The binder covers a mostly helical face of a DUF465 domain-containing protein from Bergeyella porcorum, where methionines, leucines and a phenylalanine are flanked by glutamines and charged residues. It is an 83-residue minibinder that meets this surface with its first and third helices.

Target: MCDINTKFRLHQDKINTLRAHYPRFERIYTEYEMMEQQFSLLENSDETLALPDDFINAIALQISYLEDEIEDWLLEERD

Starting design: SKVDAIAEAHKIRASTIKEIIEKNGFSEESKKIVREAIEEAIEGKEKALEAHKQGAPAVDVILDIIGASKNLLKVFVEAIKAQ

Co-folded model of the target and the binder:
């Protein structure tokens, strides 16, 4: 099983092209991957440490911003 | 604004991490590492917000704020795993 970002799985060829040609997109995508990795590790963390909902929501907000940027780049480059 | 929302999310992450590491029996070594990362994250956020006031594009400011907290999240996860 590849390292799946399931939201963008079908766009990986275009993402790889954008990453290679546009340093800003490479930065956006790198930050996104790192945030998703850390979020996944928190999901697997020790259950004895209950994380507050507003903490989880704060991470989700930052991830959602990065996803919106990636989506905008994917649409823009089609033109 | 999206800059304000992202800065608030950064604040919530940092303050919550601080409360957790101070109140849940983490080692003094873990607390030191996480406290230092909190200071770095706050400094990075404040630099990004200052750049915004000086006209930096919102997308660059937001990426700087998000990036400023990535080491904090990493060392926090490592501290949890060490428990």
């Amino acid at each position: 099983m590849c390292d799946i970002n399931t939201k963008f799985r079908l766009h990986q060829d275009k993402i790889n092209t954008l990453r290679a040609h546009y340093p800003r997109f490479e930065r956006i995508y790198t930050e996104y991957e790192m945030m998703e990795q850390q979020f996944s590790l928190l999901e697997n963390s020790d259950e004895t440490l209950a994380l507050p909902d507003d903490f989880i929501n704060a991470i989700a907000l930052q991830i959602s911003y990065l996803e919106d940027e990636i989506e905008d780049w994917l649409l823009e480059e089609r033109d | 604004s999206k800059v304000d929302a992202i800065a608030e999310a950064h604040k919530i992450r940092a303050s919550t991490i601080k409360e957790i590491i101070e109140k849940n029996g983490f080692s003094e070594e873990s607390k030191k590492i996480v406290r230092e990362a909190i200071e770095e994250a706050i400094e990075g956020k404040e630099k990004a917000l200052e750049a915004h006031k000086q006209g930096a594009p919102a997308v660059d400011v937001i990426l700087d704020i998000i990036g400023a907290s990535k080491n904090l999240l990493k060392v926090f996860v490592e501290a949890i795993k060490a428990q």

All structures and effects described here come from computational prediction, not measurement. Substitutions are always in the binder, and each mutant is built from and compared with the current lead.

## Ala5Gln and Lys74Glu

Ala5 in helix 1 grazes target Leu61, and Lys74 in helix 3 grazes target Gln38. The pair is predicted to boost binding and becomes the current lead. Gln5 stays marginal, while Glu74 settles against target Gln38 and binder Ser69 gains a hydrogen bond to target Gln62. This closer fit may help, though neither substitution is tested alone.

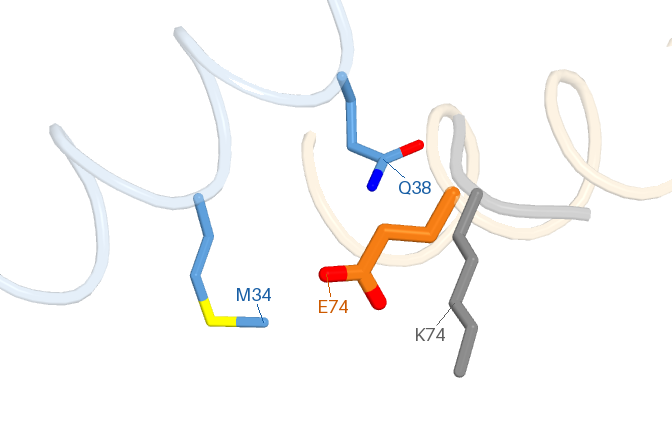
Lys74Glu near target Met34 and Gln38, with the old side chain gray, the new one orange and target residues blue. These views use one predicted model apiece and draw its polar contacts as dashes; the description keeps to bonds found in a majority of the models.

## Gly67Lys and Lys70Ile

In helix 3, Gly67 skims target Glu31, while Lys70 forms a salt bridge with it and rests on target Met34 and Met35. Predicted affinity is higher, so both substitutions join the current lead. Ile70 packs against all of these, and Lys67 lightly meets target Arg27 and Glu31. Replacing glycine may steady the helix while keeping a positive charge near the glutamate, but the credit cannot be divided.

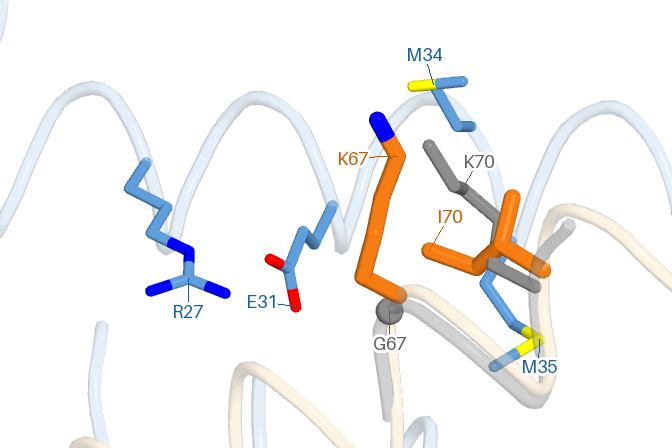
Lys70Ile and Gly67Lys beside target Arg27, Glu31, Met34 and Met35.

## Ala9Ile and Val59Ala

Ala9 in helix 1 sits against target Ala58 and Gln62, and Val59 in helix 3 against target Arg24. This mutant scores below the current lead. Ile9 also reaches target Leu61, but binder Ile6 loses target Gln62, and Ala59 hardly meets the target. Extra bulk at position 9 may push the helices apart.

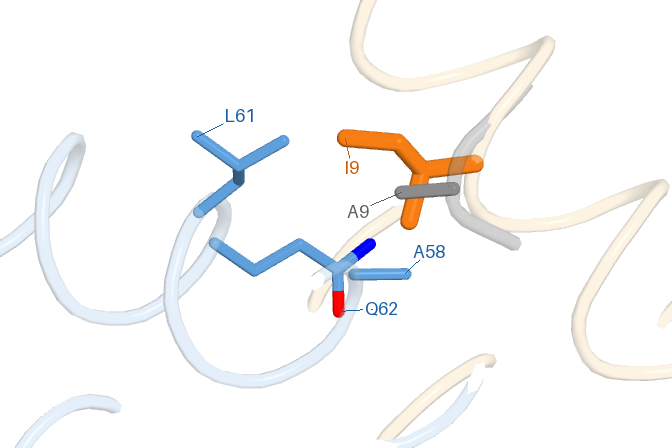
Ala9Ile among target Ala58, Leu61 and Gln62.

## Ile20Val and Val59Gln

Ile20 in helix 1 touches target Leu49, and Val59 touches target Arg24. Predicted binding is essentially unchanged, and the lead stands. Val20 keeps its contact, while Gln59 only brushes target Arg24, Tyr65 and Glu69, suggesting that the packing of Val59 is dispensable.

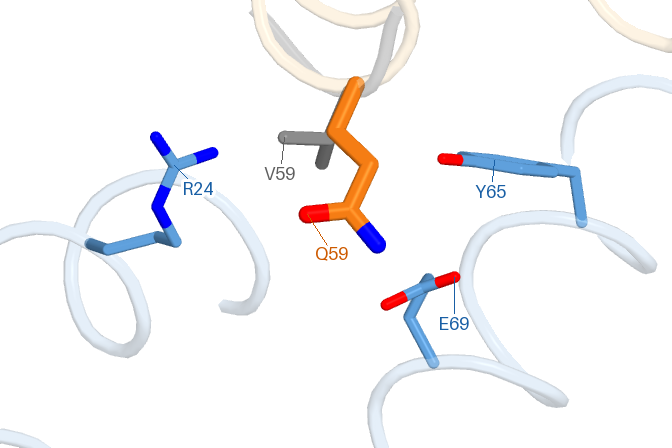
Val59Gln with target Arg24, Tyr65 and Glu69.

## Lys2Leu and Ile20Trp

Lys2, at the start of helix 1, lies on target Tyr65, and Ile20 on the loop residue Leu49 of the target. The mutant scores level with the current lead. Leu2 keeps the tyrosine contact, and Trp20 shifts to target Glu47, Ala50 and Leu51. The loop seems to accommodate different sizes without rewarding bulk.

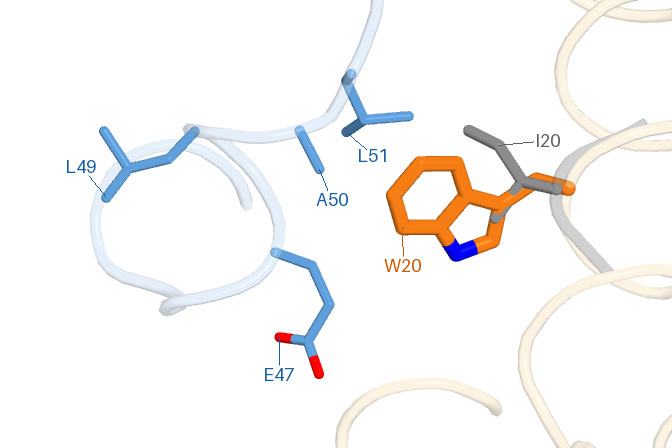
Ile20Trp by target Glu47, Leu49, Ala50 and Leu51.

## Thr16Ile and Ile70Met

Thr16 in helix 1 contacts target Pro52 and Phe55, while Ile70 covers target Glu31, Met34 and Met35. Together the substitutions are predicted to diminish binding. Met70 keeps the methionines but loses the glutamate, and Ile16 additionally meets target Asp54. Placing a nonpolar group against that carboxylate is one possible cost.

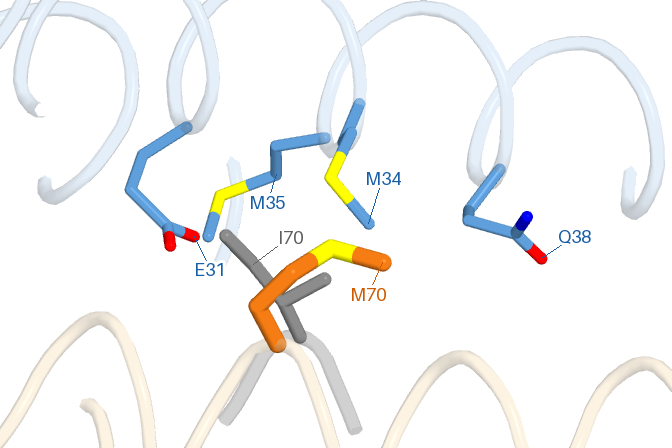
Ile70Met near target Glu31, Met34, Met35 and Gln38.

## Asp60Leu and Leu73Tyr

In helix 3, Asp60 forms a salt bridge with target Arg24, and Leu73 nestles against target Gln38 and Ile59. Predicted affinity is much lower. Leu60 gives up the bridge, while Tyr73 hydrogen bonds to the backbone of target Gln38 and Phe39 and reaches target Leu42 and Phe55. Binder contacts with target Glu31 and Gln62 loosen, so the ring may be too large despite its added interactions.

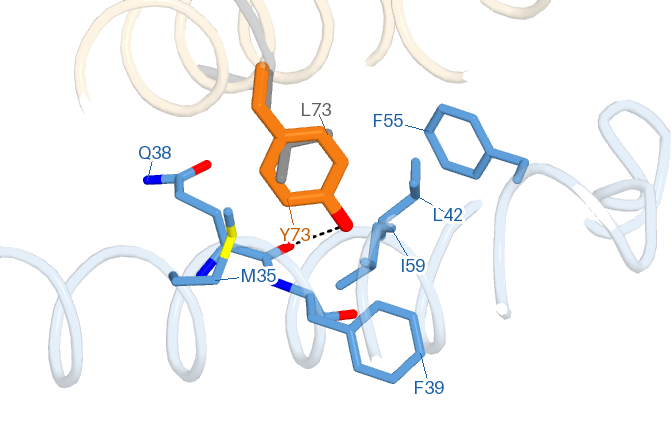
Leu73Tyr among target Met35, Gln38, Phe39, Leu42, Phe55 and Ile59.

## Asp60Tyr and Ser69Thr

Asp60 pairs with target Arg24, and Ser69 in helix 3 hydrogen bonds to target Gln62. This mutant scores far below the current lead. Tyr60 leans on the arginine without a salt bridge. Thr69 keeps its hydrogen bond and presses on the glutamine, while binder Ile6 and Ala9 lose interactions with it, which hints at crowding by the added methyl.

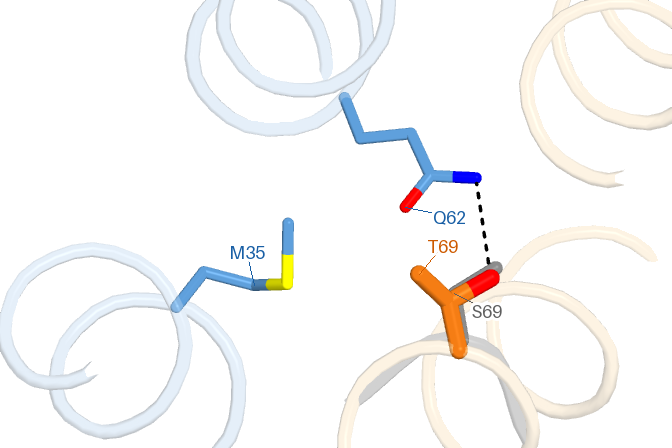
Ser69Thr beside target Met35 and Gln62.

## Gln5Met and Ile17Lys

Gln5 makes only slight contact with target Leu61, whereas Ile17 in helix 1 packs against target Phe55. The pair is predicted to diminish binding sharply. No reliable bound arrangement emerges, so new contacts cannot be assigned. A charge beside the hydrophobic ring is the likelier culprit.

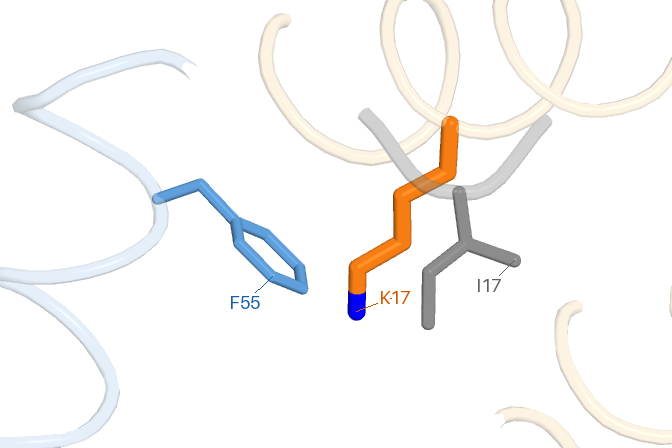
Ile17Lys by target Phe55, with the mutant laid onto the earlier design's pose.

## Arg13Tyr and Glu74His

Arg13 in helix 1 spans target Met35, Phe55 and Ile59 and hydrogen bonds to target Gln62, while Glu74 rests on target Gln38. Predicted affinity barely moves, so neither substitution is kept. Tyr13 retains much of the packing and the glutamine hydrogen bond, apparently standing in for arginine. His74 only grazes its partner.

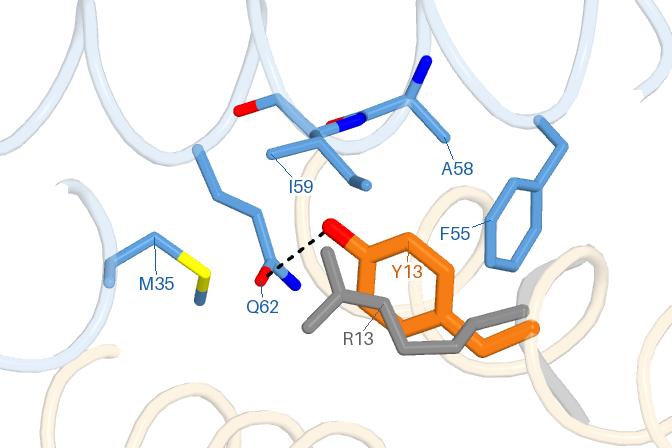
Arg13Tyr among target Met35, Phe55, Ala58, Ile59 and Gln62.

## Gln5Asn and Asp60Ile

Gln5 lies at the fringe of target Leu61, and Asp60 makes its salt bridge with target Arg24. The result scores about the same as the current lead. Asn5 and Ile60 each pack against those same partners. The bridge therefore looks optional, shifting suspicion for the earlier losses toward Tyr73 and Thr69.

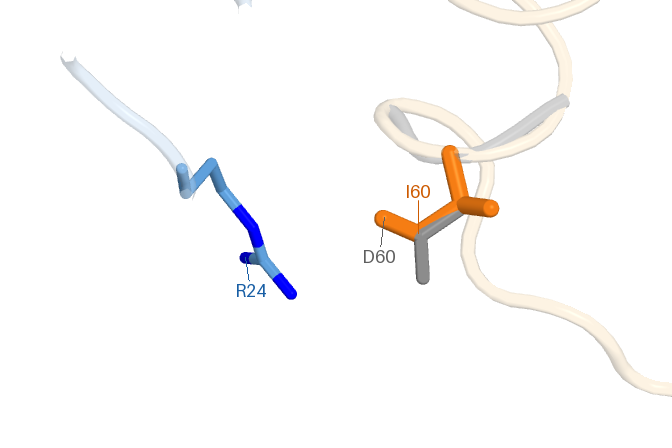
Asp60Ile next to target Arg24.

## Thr16Lys and Leu73Lys

Thr16 lies against target Pro52 and Phe55, and Leu73 against target Gln38 and Ile59. Here predicted affinity is far lower, and the complex cannot be modelled with confidence. Both lysines would bring charge into largely nonpolar surroundings, so either could be responsible.

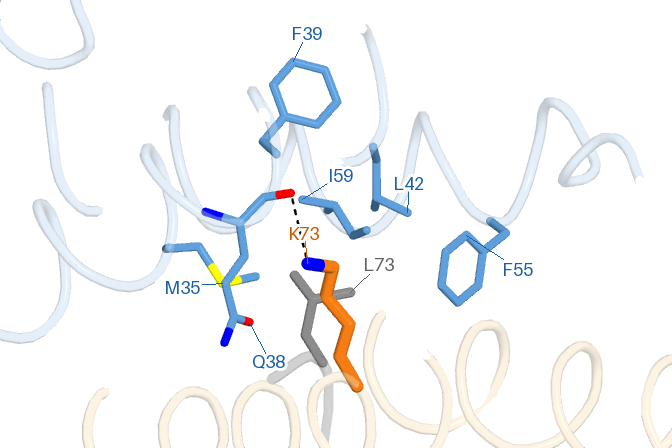
Leu73Lys with target Met35, Gln38, Phe39, Leu42, Phe55 and Ile59.

## Lys2Ala and Gln5Asn

Lys2 rests on target Tyr65, and Gln5 skims target Leu61. There is no clear change in predicted binding, and the lead stays. Ala2 has no lasting target contact, while Asn5 again packs on the leucine. The tip of helix 1 appears to contribute little.

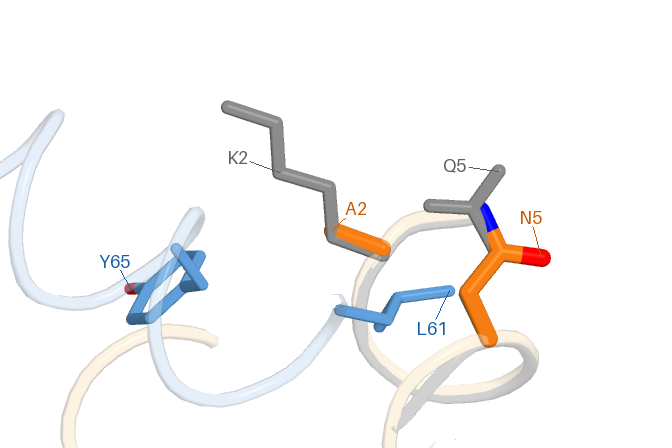
Gln5Asn and Lys2Ala near target Leu61 and Tyr65.

## Arg13Ile and Ile70Lys

Arg13 combines packing on target Met35, Phe55 and Ile59 with a hydrogen bond to target Gln62, and Ile70 touches target Glu31, Met34 and Met35. This mutant scores on a par with the current lead. Ile13 packs on target Phe55, Ala58 and Ile59 without hydrogen bonding, suggesting that nonpolar contact suffices there. The restored Lys70 keeps the methionines, casting doubt on isoleucine as the source of the earlier gain.

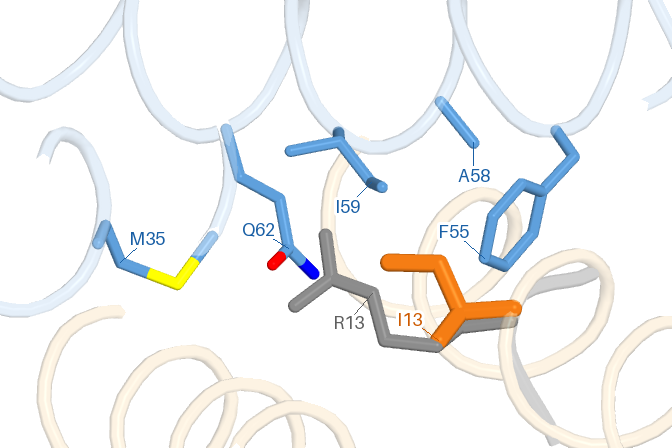
Arg13Ile among target Met35, Phe55, Ala58, Ile59 and Gln62.

## Phe76Leu and Val77Ile

Late in helix 3, Phe76 fits against target Leu42, Leu51 and Phe55, and Val77 against target Leu41 and Leu42. Predicted affinity is lower. Ile77 keeps its contacts and adds target Gln38, but Leu76 hardly reaches the hydrophobic cluster. The smaller side chain probably leaves it underfilled.

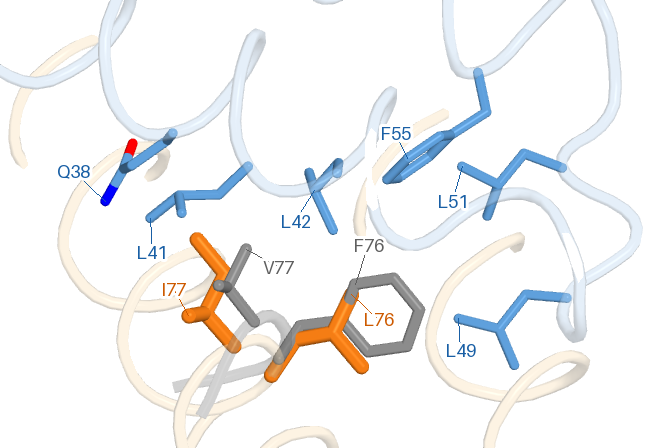
Val77Ile and Phe76Leu with target Gln38, Leu41, Leu42, Leu49, Leu51 and Phe55.

## Lys2Met and Val77Trp

Lys2 contacts target Tyr65, and Val77 contacts target Leu41 and Leu42. The mutant scores below the current lead. Met2 stays on the tyrosine, while Trp77 adds target Ser45 and a hydrogen bond to target Gln38. Binder Phe76 loses target Phe55, however, so the bulky indole may dislodge its neighbor.

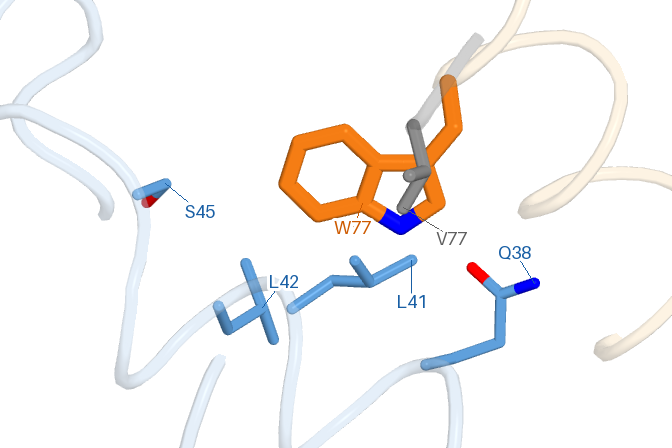
Val77Trp beside target Gln38, Leu41, Leu42 and Ser45.

## Leu63Trp and Lys67Ala

Leu63 in helix 3 packs against target Arg27, Ile28 and Glu31, with a backbone hydrogen bond to the arginine. Lys67 lightly touches target Arg27 and Glu31. These substitutions are predicted to diminish binding greatly. Trp63 trades target Glu31 for Arg24, Ala67 remains marginal, and binder Ile6 loses target Tyr65. An oversized ring, the missing positive charge or both could explain the drop.

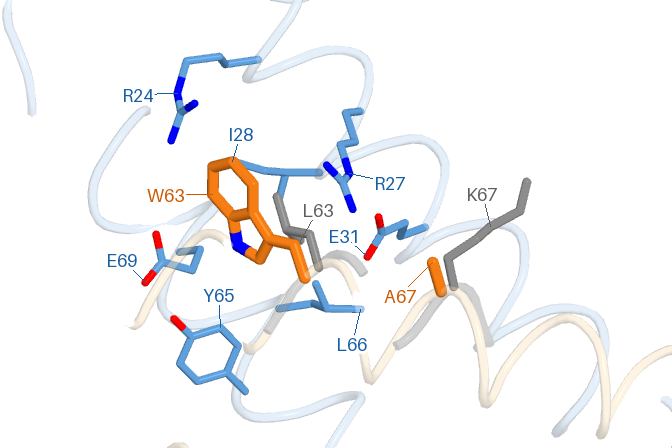
Leu63Trp and Lys67Ala with target Arg24, Arg27, Ile28, Glu31 and Tyr65.

## Ile70Gly and Glu74Lys

Ile70 covers target Glu31, Met34 and Met35, and Glu74 lies on target Gln38. Predicted binding holds about steady, and the lead is retained. Gly70 scarcely meets the methionines and Lys74 stays on the glutamine. Binder Lys67 now forms a salt bridge with target Glu31, perhaps offsetting the lost packing.

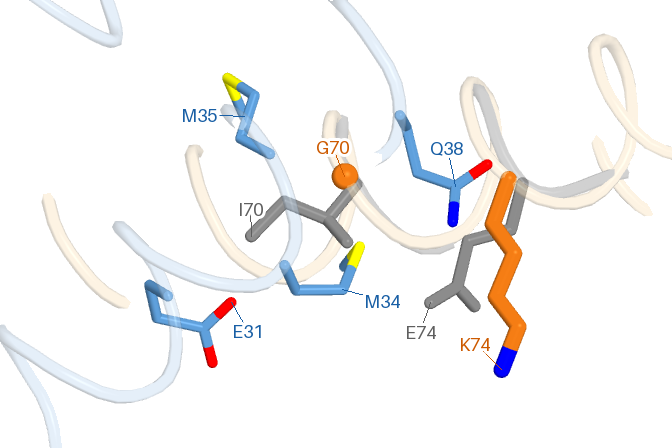
Ile70Gly and Glu74Lys near target Glu31, Met34, Met35 and Gln38.

## What this target wants from a binder

The best design overall carries Ala5Gln, Gly67Lys, Lys70Ile and Lys74Glu. It scores far above the starting design, with a confidently predicted interface.

Final design: SKVDQIAEAHKIRASTIKEIIEKNGFSEESKKIVREAIEEAIEGKEKALEAHKQGAPAVDVILDIIKASINLLEVFVEAIKAQ

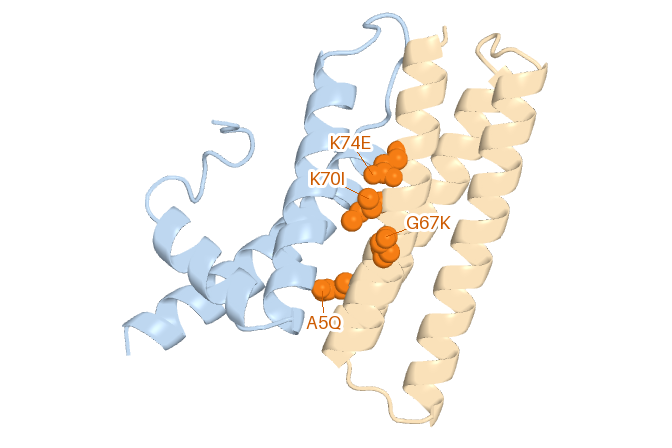
The final complex, with the target pale blue, the binder pale orange and side chains that differ from the start as orange spheres.

Since substitutions came in pairs, preferences at single positions are inferences. The predictions favor closely fitted nonpolar side chains at the core: Ile17 and Phe76 on target Phe55, Leu73 against target Gln38 and Ile59, Val77 on target Leu41 and Leu42, and Leu63 on target Arg27 and Ile28. They also favor small residues around target Gln62, namely Ala9 and the hydrogen-bonding Ser69, along with Thr16 by target Pro52 and Lys67 near target Glu31. Position 13 accepts arginine, tyrosine or isoleucine, all of which pack on target Phe55 and Ile59.

Binder positions 2, 5, 20, 59, 60, 70 and 74 each tolerate some change without predicted loss. The predictions argue against lysine at 16, 17 or 73, added bulk at 9, 63, 69, 73 or 77, and a smaller side chain at 76, even when the substitutions create new contacts.